Reshaping a minibinder against a goby cathepsin propeptide inhibitor domain

The starting design is a 71-residue minibinder that lays its second helix across the target, with its first and third helices lending support. The target is a cathepsin propeptide inhibitor domain-containing protein from gobies (Gobiidae), and the sequence shown may be just one domain of it.

Target sequence: MADQDLATQWEEYKKKFDKKYDPEEDKIRRGLWEANLKYVEIHNREYEEGIHTYTIGINQFSDMKPNEMCCGCHH

Starting design: QGTMTFKEALEYVASQAKSEEERDMLLMIVIQLMRQKYGLTSPSQDETEIDRREFEAIYEQAMSMYRRLAQ

This is the structural model for those sequences.
């Protein structure tokens, strides 16, 4: 059930943030996005339980590669 | 000198953000950088101690990315 919904969610995410990838890149970026989605879902469930005072959202950074974030240091 | 917990680091980021949008973007960047550096993959690891100076570098990098991409 949830795994089938991930493909739809991934396409909607890419559409929302205007992301277009060739097949190899798409596979890598979807994996990164899935890891972040899992983190966010756990955290936001804990927020609903009163554990945290803030939520976290999925956004344009949620599928970025670590080296893209570090490579900003060279700019 | 000194350490802080992963939970404290994220709370600091959230407390400094000027808007919900900024908070969500900075938190996402910080979480991904922390995952890369420390292997922190779950909120259940929120008591893991991290180096305060390394967090400060990660936070500055996240702010720099946010300012550049939010233009």
């Amino acid at each position: 059930m949830a795994d089938q919904d991930l493909a739809t969610q991934w396409e909607e995410y890419k559409k929302k943030f205007d992301k277009k990838y060739d097949p190899e890149e798409d596979k890598i970026r979807r994996g990164l996005w899935e890891a972040n989605l899992k983190y966010v879902e756990i955290h936001n469930r804990e927020y609903e339980e009163g554990i945290h005072t803030y939520t976290i959202g999925i956004n344009q950074f949620s599928d970025m590669k670590p080296n893209e974030m570090c490579c900003g240091c060279h700019h | 000198q000194g350490t802080m917990t992963f939970k404290e680091a994220l709370e600091y980021v959230a407390s400094q953000a000027k808007s919900e949008e900024e908070r969500d973007m900075l938190l996402m960047i910080v979480i991904q950088l922390m995952r890369q550096k420390y292997g922190l993959t779950s909120p259940s690891q929120d008591e893991t101690e991290i180096d305060r100076r390394e967090f400060e570098a990660i936070y500055e990098q996240a702010m720099s990315m946010y300012r550049r991409l939010a233009q």

Every structure and effect here comes from computer prediction, with nothing measured in a lab. Target residues are always marked as such, and all others belong to the binder.

A14, R23 and L27 gather around target Y54, while I31 rests against target Y39 and I56. M28 lies among target N36, N59, F61 and S62, and both Q32 and R35 hydrogen-bond to target N36. M25, I29 and L69 surround target F61, M65 meets target M64 and M69, and P43 leans on target Y39, I42 and H43 from a loop. Each new design is made from the best design so far and compared with it.

Problem: What happens when Q32E+R35A changes two polar residues of helix 2?

Solution: Predicted affinity falls sharply. Both original side chains hydrogen-bond to target N36, and Q32 also bonds to the backbone of target F61. The altered binder cannot be placed reliably, so the loss of those bonds is only a likely cause.

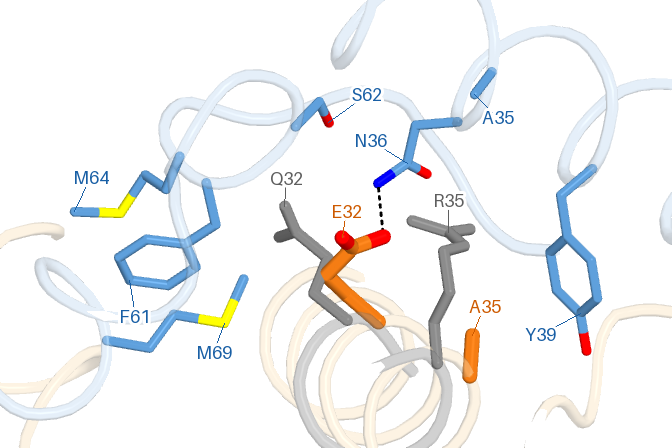
Q32E+R35A near target N36, Y39 and F61, with old side chains gray, new ones orange and target residues blue. The close-ups each come from a single predicted structure, whose polar contacts are dashed; the discussion ignores those that don't recur across predictions.

Problem: How does A14K+M25F+R68L, with a swap in each helix, fare?

Solution: It is predicted to be very damaging. A14 sits against target Y54 and M25 against target F61, while R68 has no lasting contact. Larger residues at 14 or 25 may crowd those rings, but the new arrangement is too uncertain to tell.

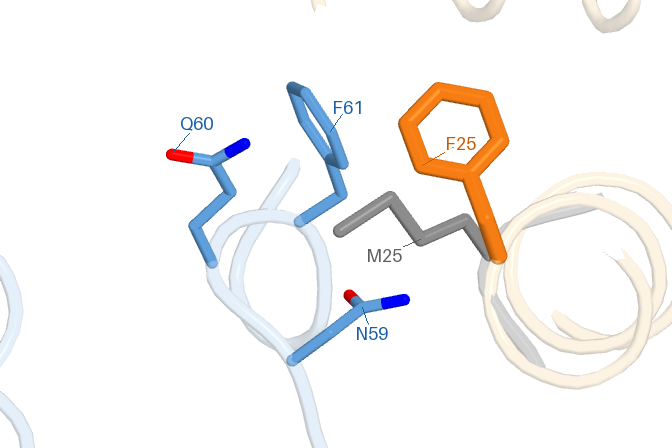
M25F beside target N59, Q60 and F61.

Problem: What comes of I31T+Y66W, in helices 2 and 3?

Solution: A large predicted loss follows. Beforehand, I31 lies against target Y39 and I56, and Y66 grazes target F61. Afterward there is no dependable picture of the complex. Threonine may offer too little hydrophobic surface, or tryptophan too much bulk.

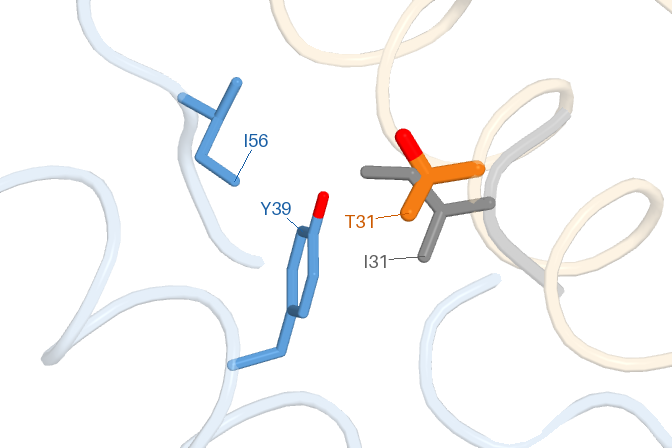
I31T with target Y39 and I56.

Problem: What does L10F+D24T+M28T do across helices 1 and 2?

Solution: Predicted binding is reduced. Position 10 stays at the fringe, and T24 shifts from target G57 to target I56. T28 makes new hydrogen bonds to target G57 and N59 but no longer reaches target N36. Q32 loses its bond to target F61 and R35 its bond to target N36, which may outweigh the additions.

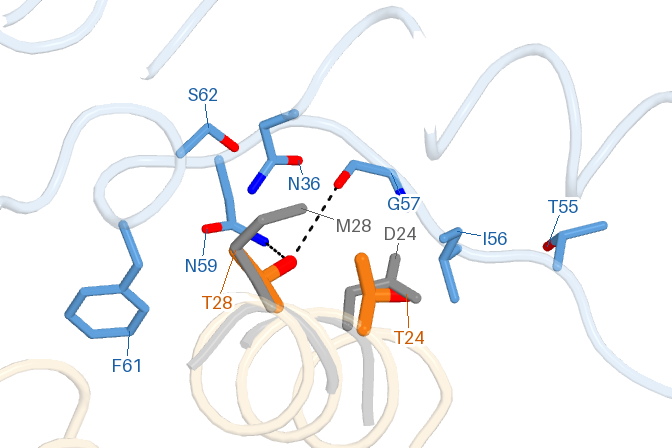
M28T and D24T among target N36, I56, G57, N59 and F61.

Problem: Does shortening an amide side chain in helix 3, with Q61N, matter?

Solution: The swap is predicted to be tolerated, with no clear gain, and is not kept. Asparagine preserves the hydrogen bond to the backbone of target M69 and touches target C71 in place of target C73, so either amide seems to serve.

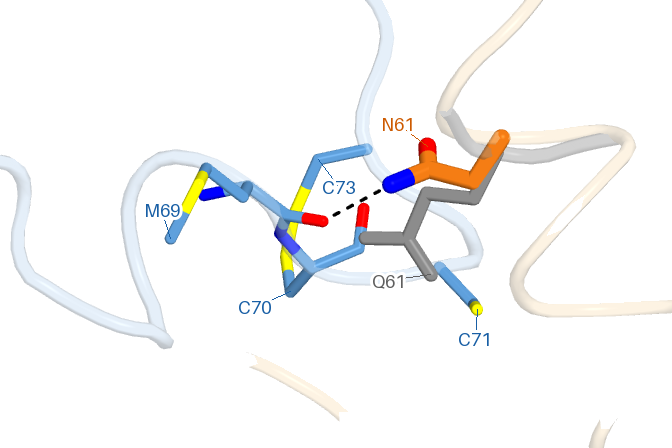
Q61N next to target M69, C71 and C73.

Problem: What is the effect of I50V+M65F, in a strand and in helix 3?

Solution: Predicted affinity rises, and this becomes the best design so far. F65 retains methionine's contacts with target M64 and M69 and adds target F61, although L33 lets go of target M69. An aromatic ring plausibly fills this hydrophobic patch better. Position 50 has no stable contact either way, making F65 the likelier contributor, but the swaps are not tested apart.

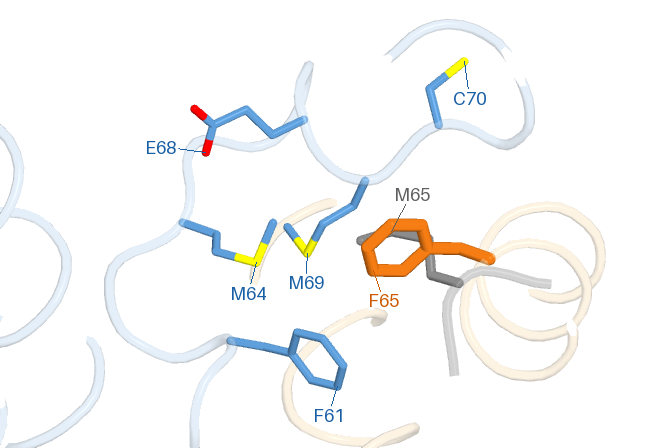
M65F with target F61, M64 and M69.

Problem: What if E20D shortens an acidic residue early in helix 2?

Solution: Predicted binding is essentially unchanged, and the swap is left behind. E20 only brushes target T55, and D20 has no regular partner, suggesting that this touch matters little.

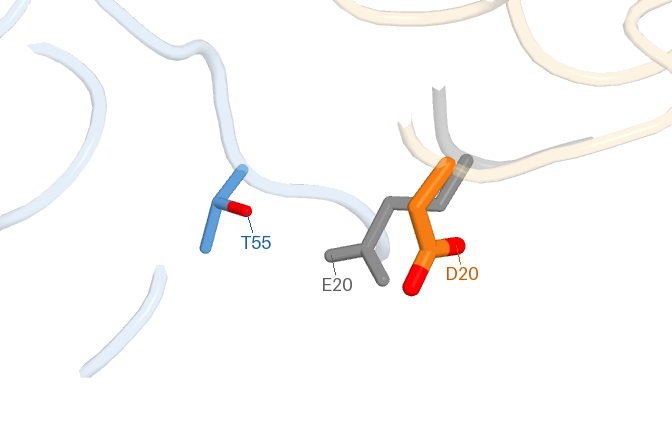
E20D near target T55.

Problem: How does the binder respond to M25G+K37E+L69N, in helices 2 and 3?

Solution: The set is predicted to be helpful, and all three swaps are carried forward. G25 gives up most of methionine's contact with target F61, N69 stays against that ring, and position 37 remains off the interface. Y66 now settles against target F61 and L33 against target C70, while Q61 loses its bond to target M69. Removing bulk may let helix 3 close in, though no single swap can take the credit.

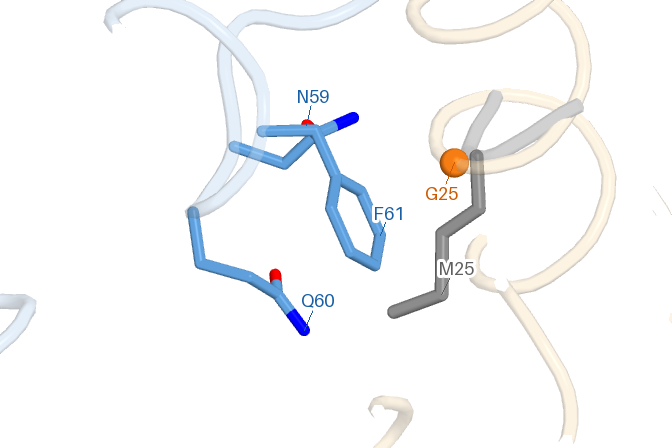
M25G alongside target N59, Q60 and F61.

Problem: Where does D24A+I31L, both in helix 2, lead?

Solution: It leads to a steep predicted loss. In the best design so far, D24 hydrogen-bonds to the backbone of target G57. Alanine keeps only the bond from its own backbone to target N59. R23 also loses its hold on target Y54 and a bond to target T55, and L27 leaves target I56. Since L31 still meets target Y39, the missing aspartate is the more apparent suspect.

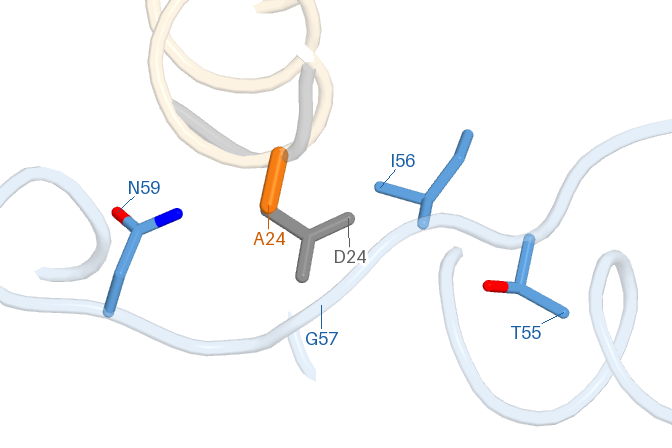
D24A facing target T55, I56, G57 and N59.

Problem: What follows when R23I+R35E replaces two arginines of helix 2?

Solution: Predicted binding is greatly reduced. R23 lies along target Y54 and hydrogen-bonds to the backbone and side chain of target T55, whereas I23 hardly reaches that threonine. E35 loses the bond to target N36. Both sites appear to suit a long hydrogen-bond donor.

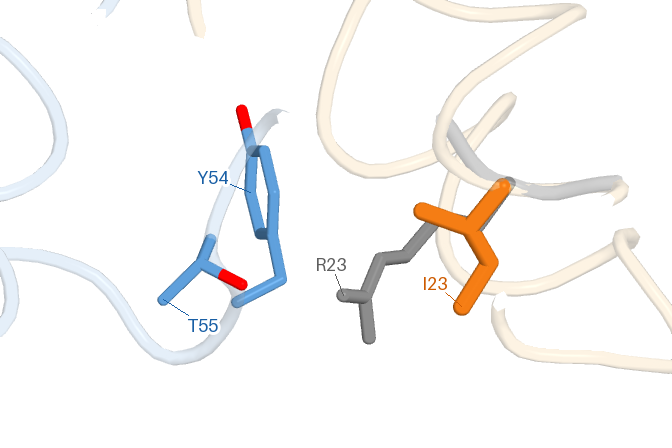
R23I with target Y54 and T55.

Problem: What about F6L+R23Y, which takes a ring from helix 1 and adds one to helix 2?

Solution: This pair is predicted to be very harmful. L6 lacks the contact F6 makes with target Y39. Y23 still bonds to the backbone of target T55, but loses the side-chain bond and the contact with target Y54. D24 also parts from target G57. New contacts from L10 and E11 to target Y54 apparently cannot compensate.

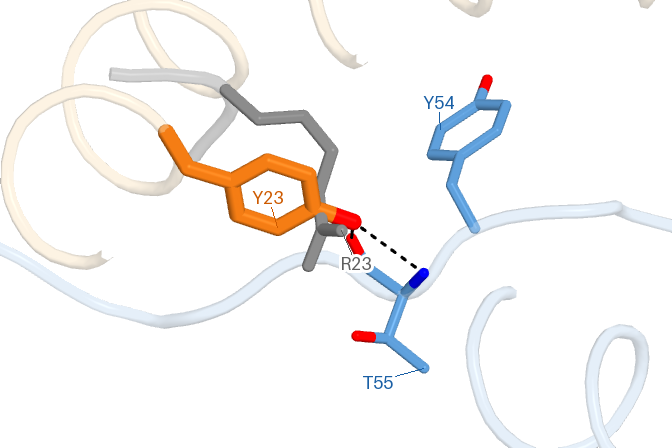
R23Y beside target Y54 and T55.

Problem: What does I31P do on its own in helix 2?

Solution: Predicted affinity falls. Position 31 and F6 both lose target Y39, M28 loses target N59, and Q32 no longer bonds to target N36. Proline cannot donate a helical backbone hydrogen bond, so a distorted helix could explain why the effect spreads.

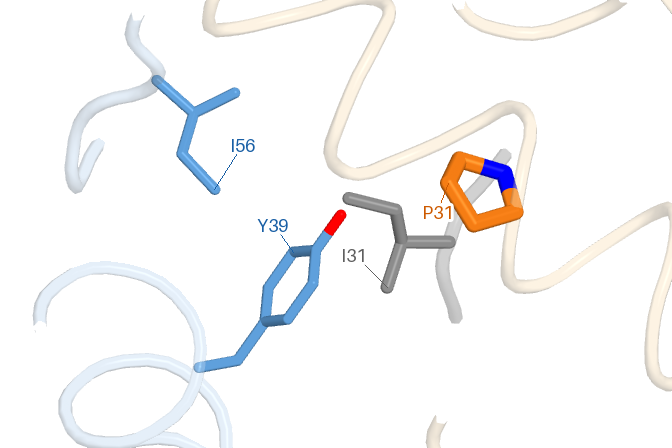
I31P near target Y39 and I56.

Problem: How do the larger aromatic residues of L27W+M28Y fare in the middle of helix 2?

Solution: They bring a large predicted loss. W27 keeps leucine's partners, adds target Y39 and hydrogen-bonds to target Y54. Y28 bonds to target N36 and trades target N59 for target M69. Meanwhile F6 leaves target Y39, R23 leaves target Y54, and Q32 loses its bond to target N36. The rings may win their contacts by displacing more useful ones.

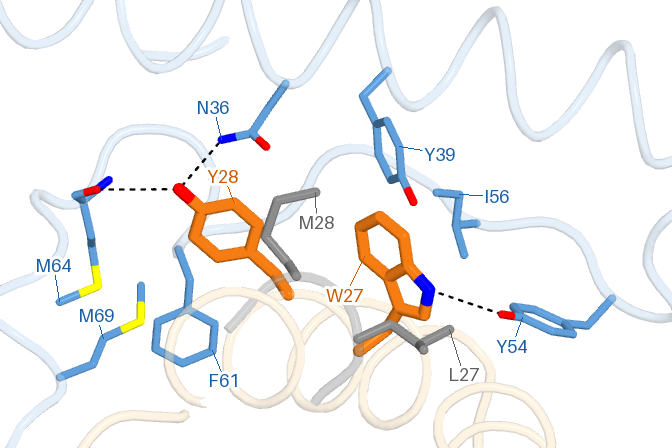
M28Y and L27W among target N36, Y39, Y54 and F61.

Problem: What results from D24R+R35L, toward opposite ends of helix 2?

Solution: The pair is predicted to be damaging. R24 reaches target T55 and I56 but gives up aspartate's bond to target G57. L35 rests on target Y39 instead of bonding to target N36, and F6 loses that tyrosine. The original hydrogen bonds seem worth more than their replacements.

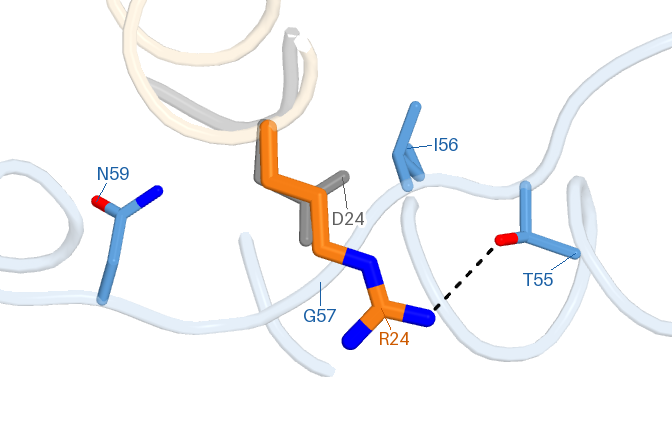
D24R with target T55, I56, G57 and N59.

Problem: Does a polar residue in helix 1, through L10N, make a difference?

Solution: It is predicted to be harmless but no real improvement, so L10 stays. Leucine skims target Y39 and Y54, while asparagine hydrogen-bonds to target Y39. A bond at the rim may merely replace one made with water.

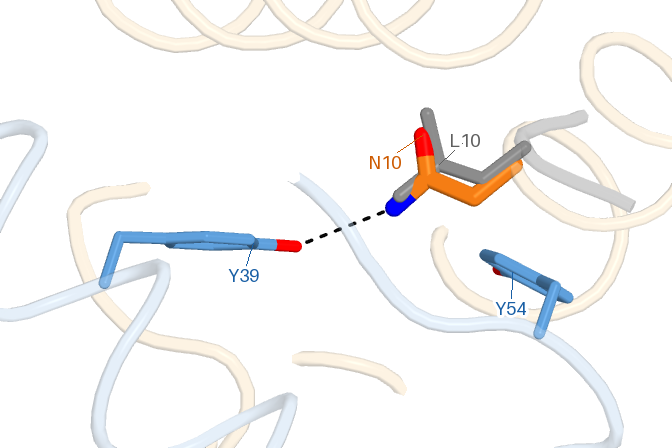
L10N next to target Y39 and Y54.

Problem: What happens with A14V+M28F+Q71M, in helix 1, helix 2 and the tail?

Solution: Predicted affinity falls a long way. V14 still touches target Y54, but R23 loses that ring and its bond to the backbone of target T55. F28, like Y28, exchanges target N59 for target M69, and F6 again leaves target Y39. M71 loses only a faint touch on target Q60. A rigid ring at 28 may fit less well than flexible methionine, though V14 could also interfere.

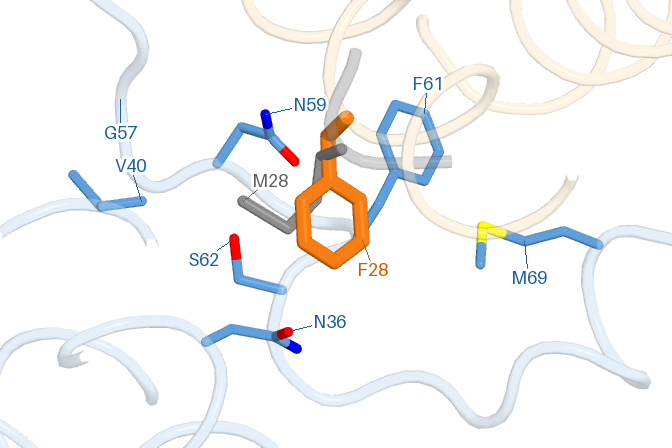
M28F amid target N36, N59, F61, S62 and M69.

Problem: What does reversing a loop charge with D46R do?

Solution: Predicted binding is improved, giving a new best design so far. D46 has no consistent partner, whereas R46 forms a salt bridge with target E46 and lies against target I51. The gain belongs to this swap alone, probably because arginine supplies both reach and complementary charge.

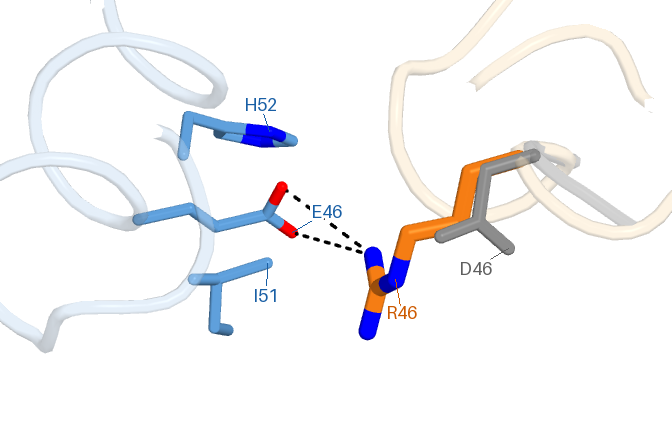
D46R with target E46, I51 and H52.

Problem: How does S42Y+A70I, at two loop positions, turn out?

Solution: It is predicted to be harmful. Y42 only grazes target Y39, as serine does, and I70 loses alanine's light touch on target Q60 and F61. L33 and Q61 even gain contacts, so the interface offers no clear explanation.

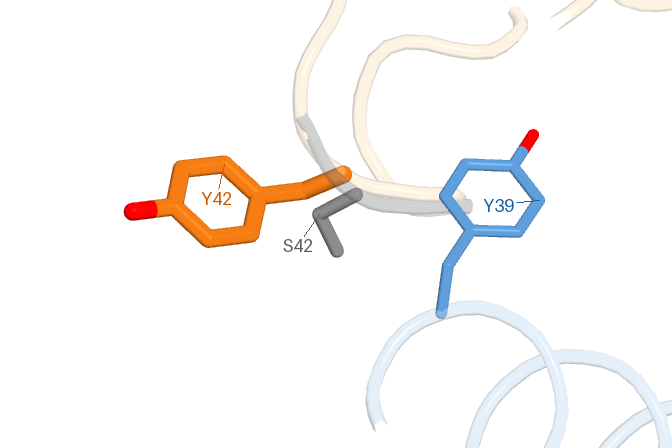
S42Y near target Y39.

Problem: What is the effect of F6T in helix 1?

Solution: Predicted binding is reduced. F6 rests against target Y39, while threonine, like leucine earlier, makes no lasting contact. Q61 picks up target C70, but that seems a poor substitute for the pairing of aromatic rings.

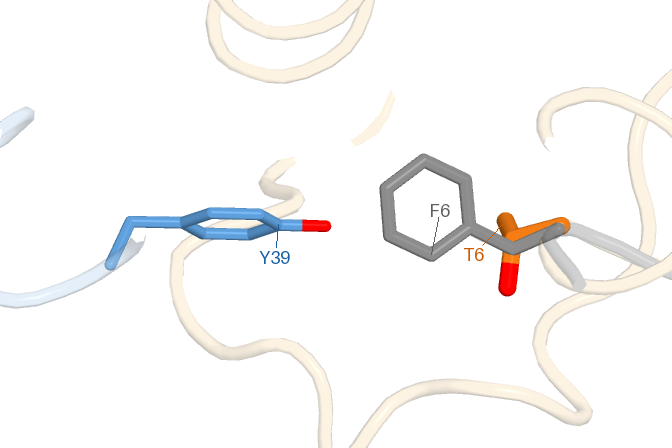
F6T beside target Y39.

The best design overall carries M25G+K37E+D46R+I50V+M65F+L69N. Its predicted binding is greatly improved over the start, and its interface is modelled with confidence.

Final design: QGTMTFKEALEYVASQAKSEEERDGLLMIVIQLMRQEYGLTSPSQRETEVDRREFEAIYEQAMSFYRRNAQ

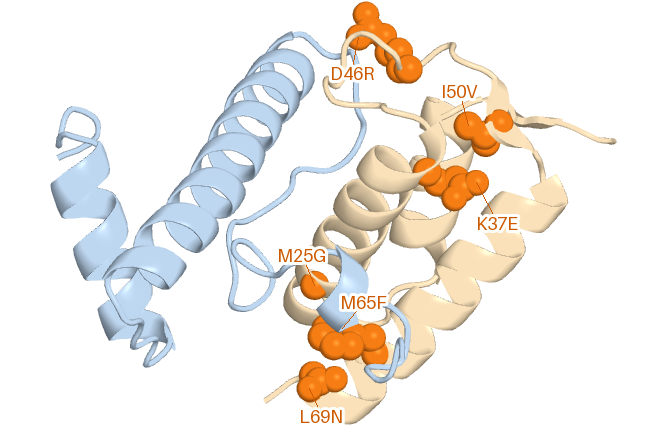
The whole final complex, with the target pale blue, the binder pale orange and side chains that differ from the start as orange spheres.

The predictions favor a binder whose second helix combines hydrogen bonds with moderately sized hydrophobic residues. Arginine at 23 engages target Y54 and T55, aspartate at 24 bonds to the backbone of target G57, and Q32 and R35 hold target N36. Between them, L27 covers target Y54 and I56, flexible M28 fits between target N36 and F61, and I31 meets target Y39. Much of the evidence for these positions comes from combined swaps, so their individual shares are uncertain.

Around that core, single swaps support an aromatic residue at 6 for target Y39 and a long positive side chain at 46 for target E46. Combined swaps suggest enclosing target F61 with F65 and Y66, alongside a small residue at 25. Positions 10, 20 and 61 accept the swaps tried there.

The predictions argue against proline at 31, against bulky rings at 27 and 28, and against removing the hydrogen-bonding side chains of helix 2. They favor new contacts that leave this central set in place.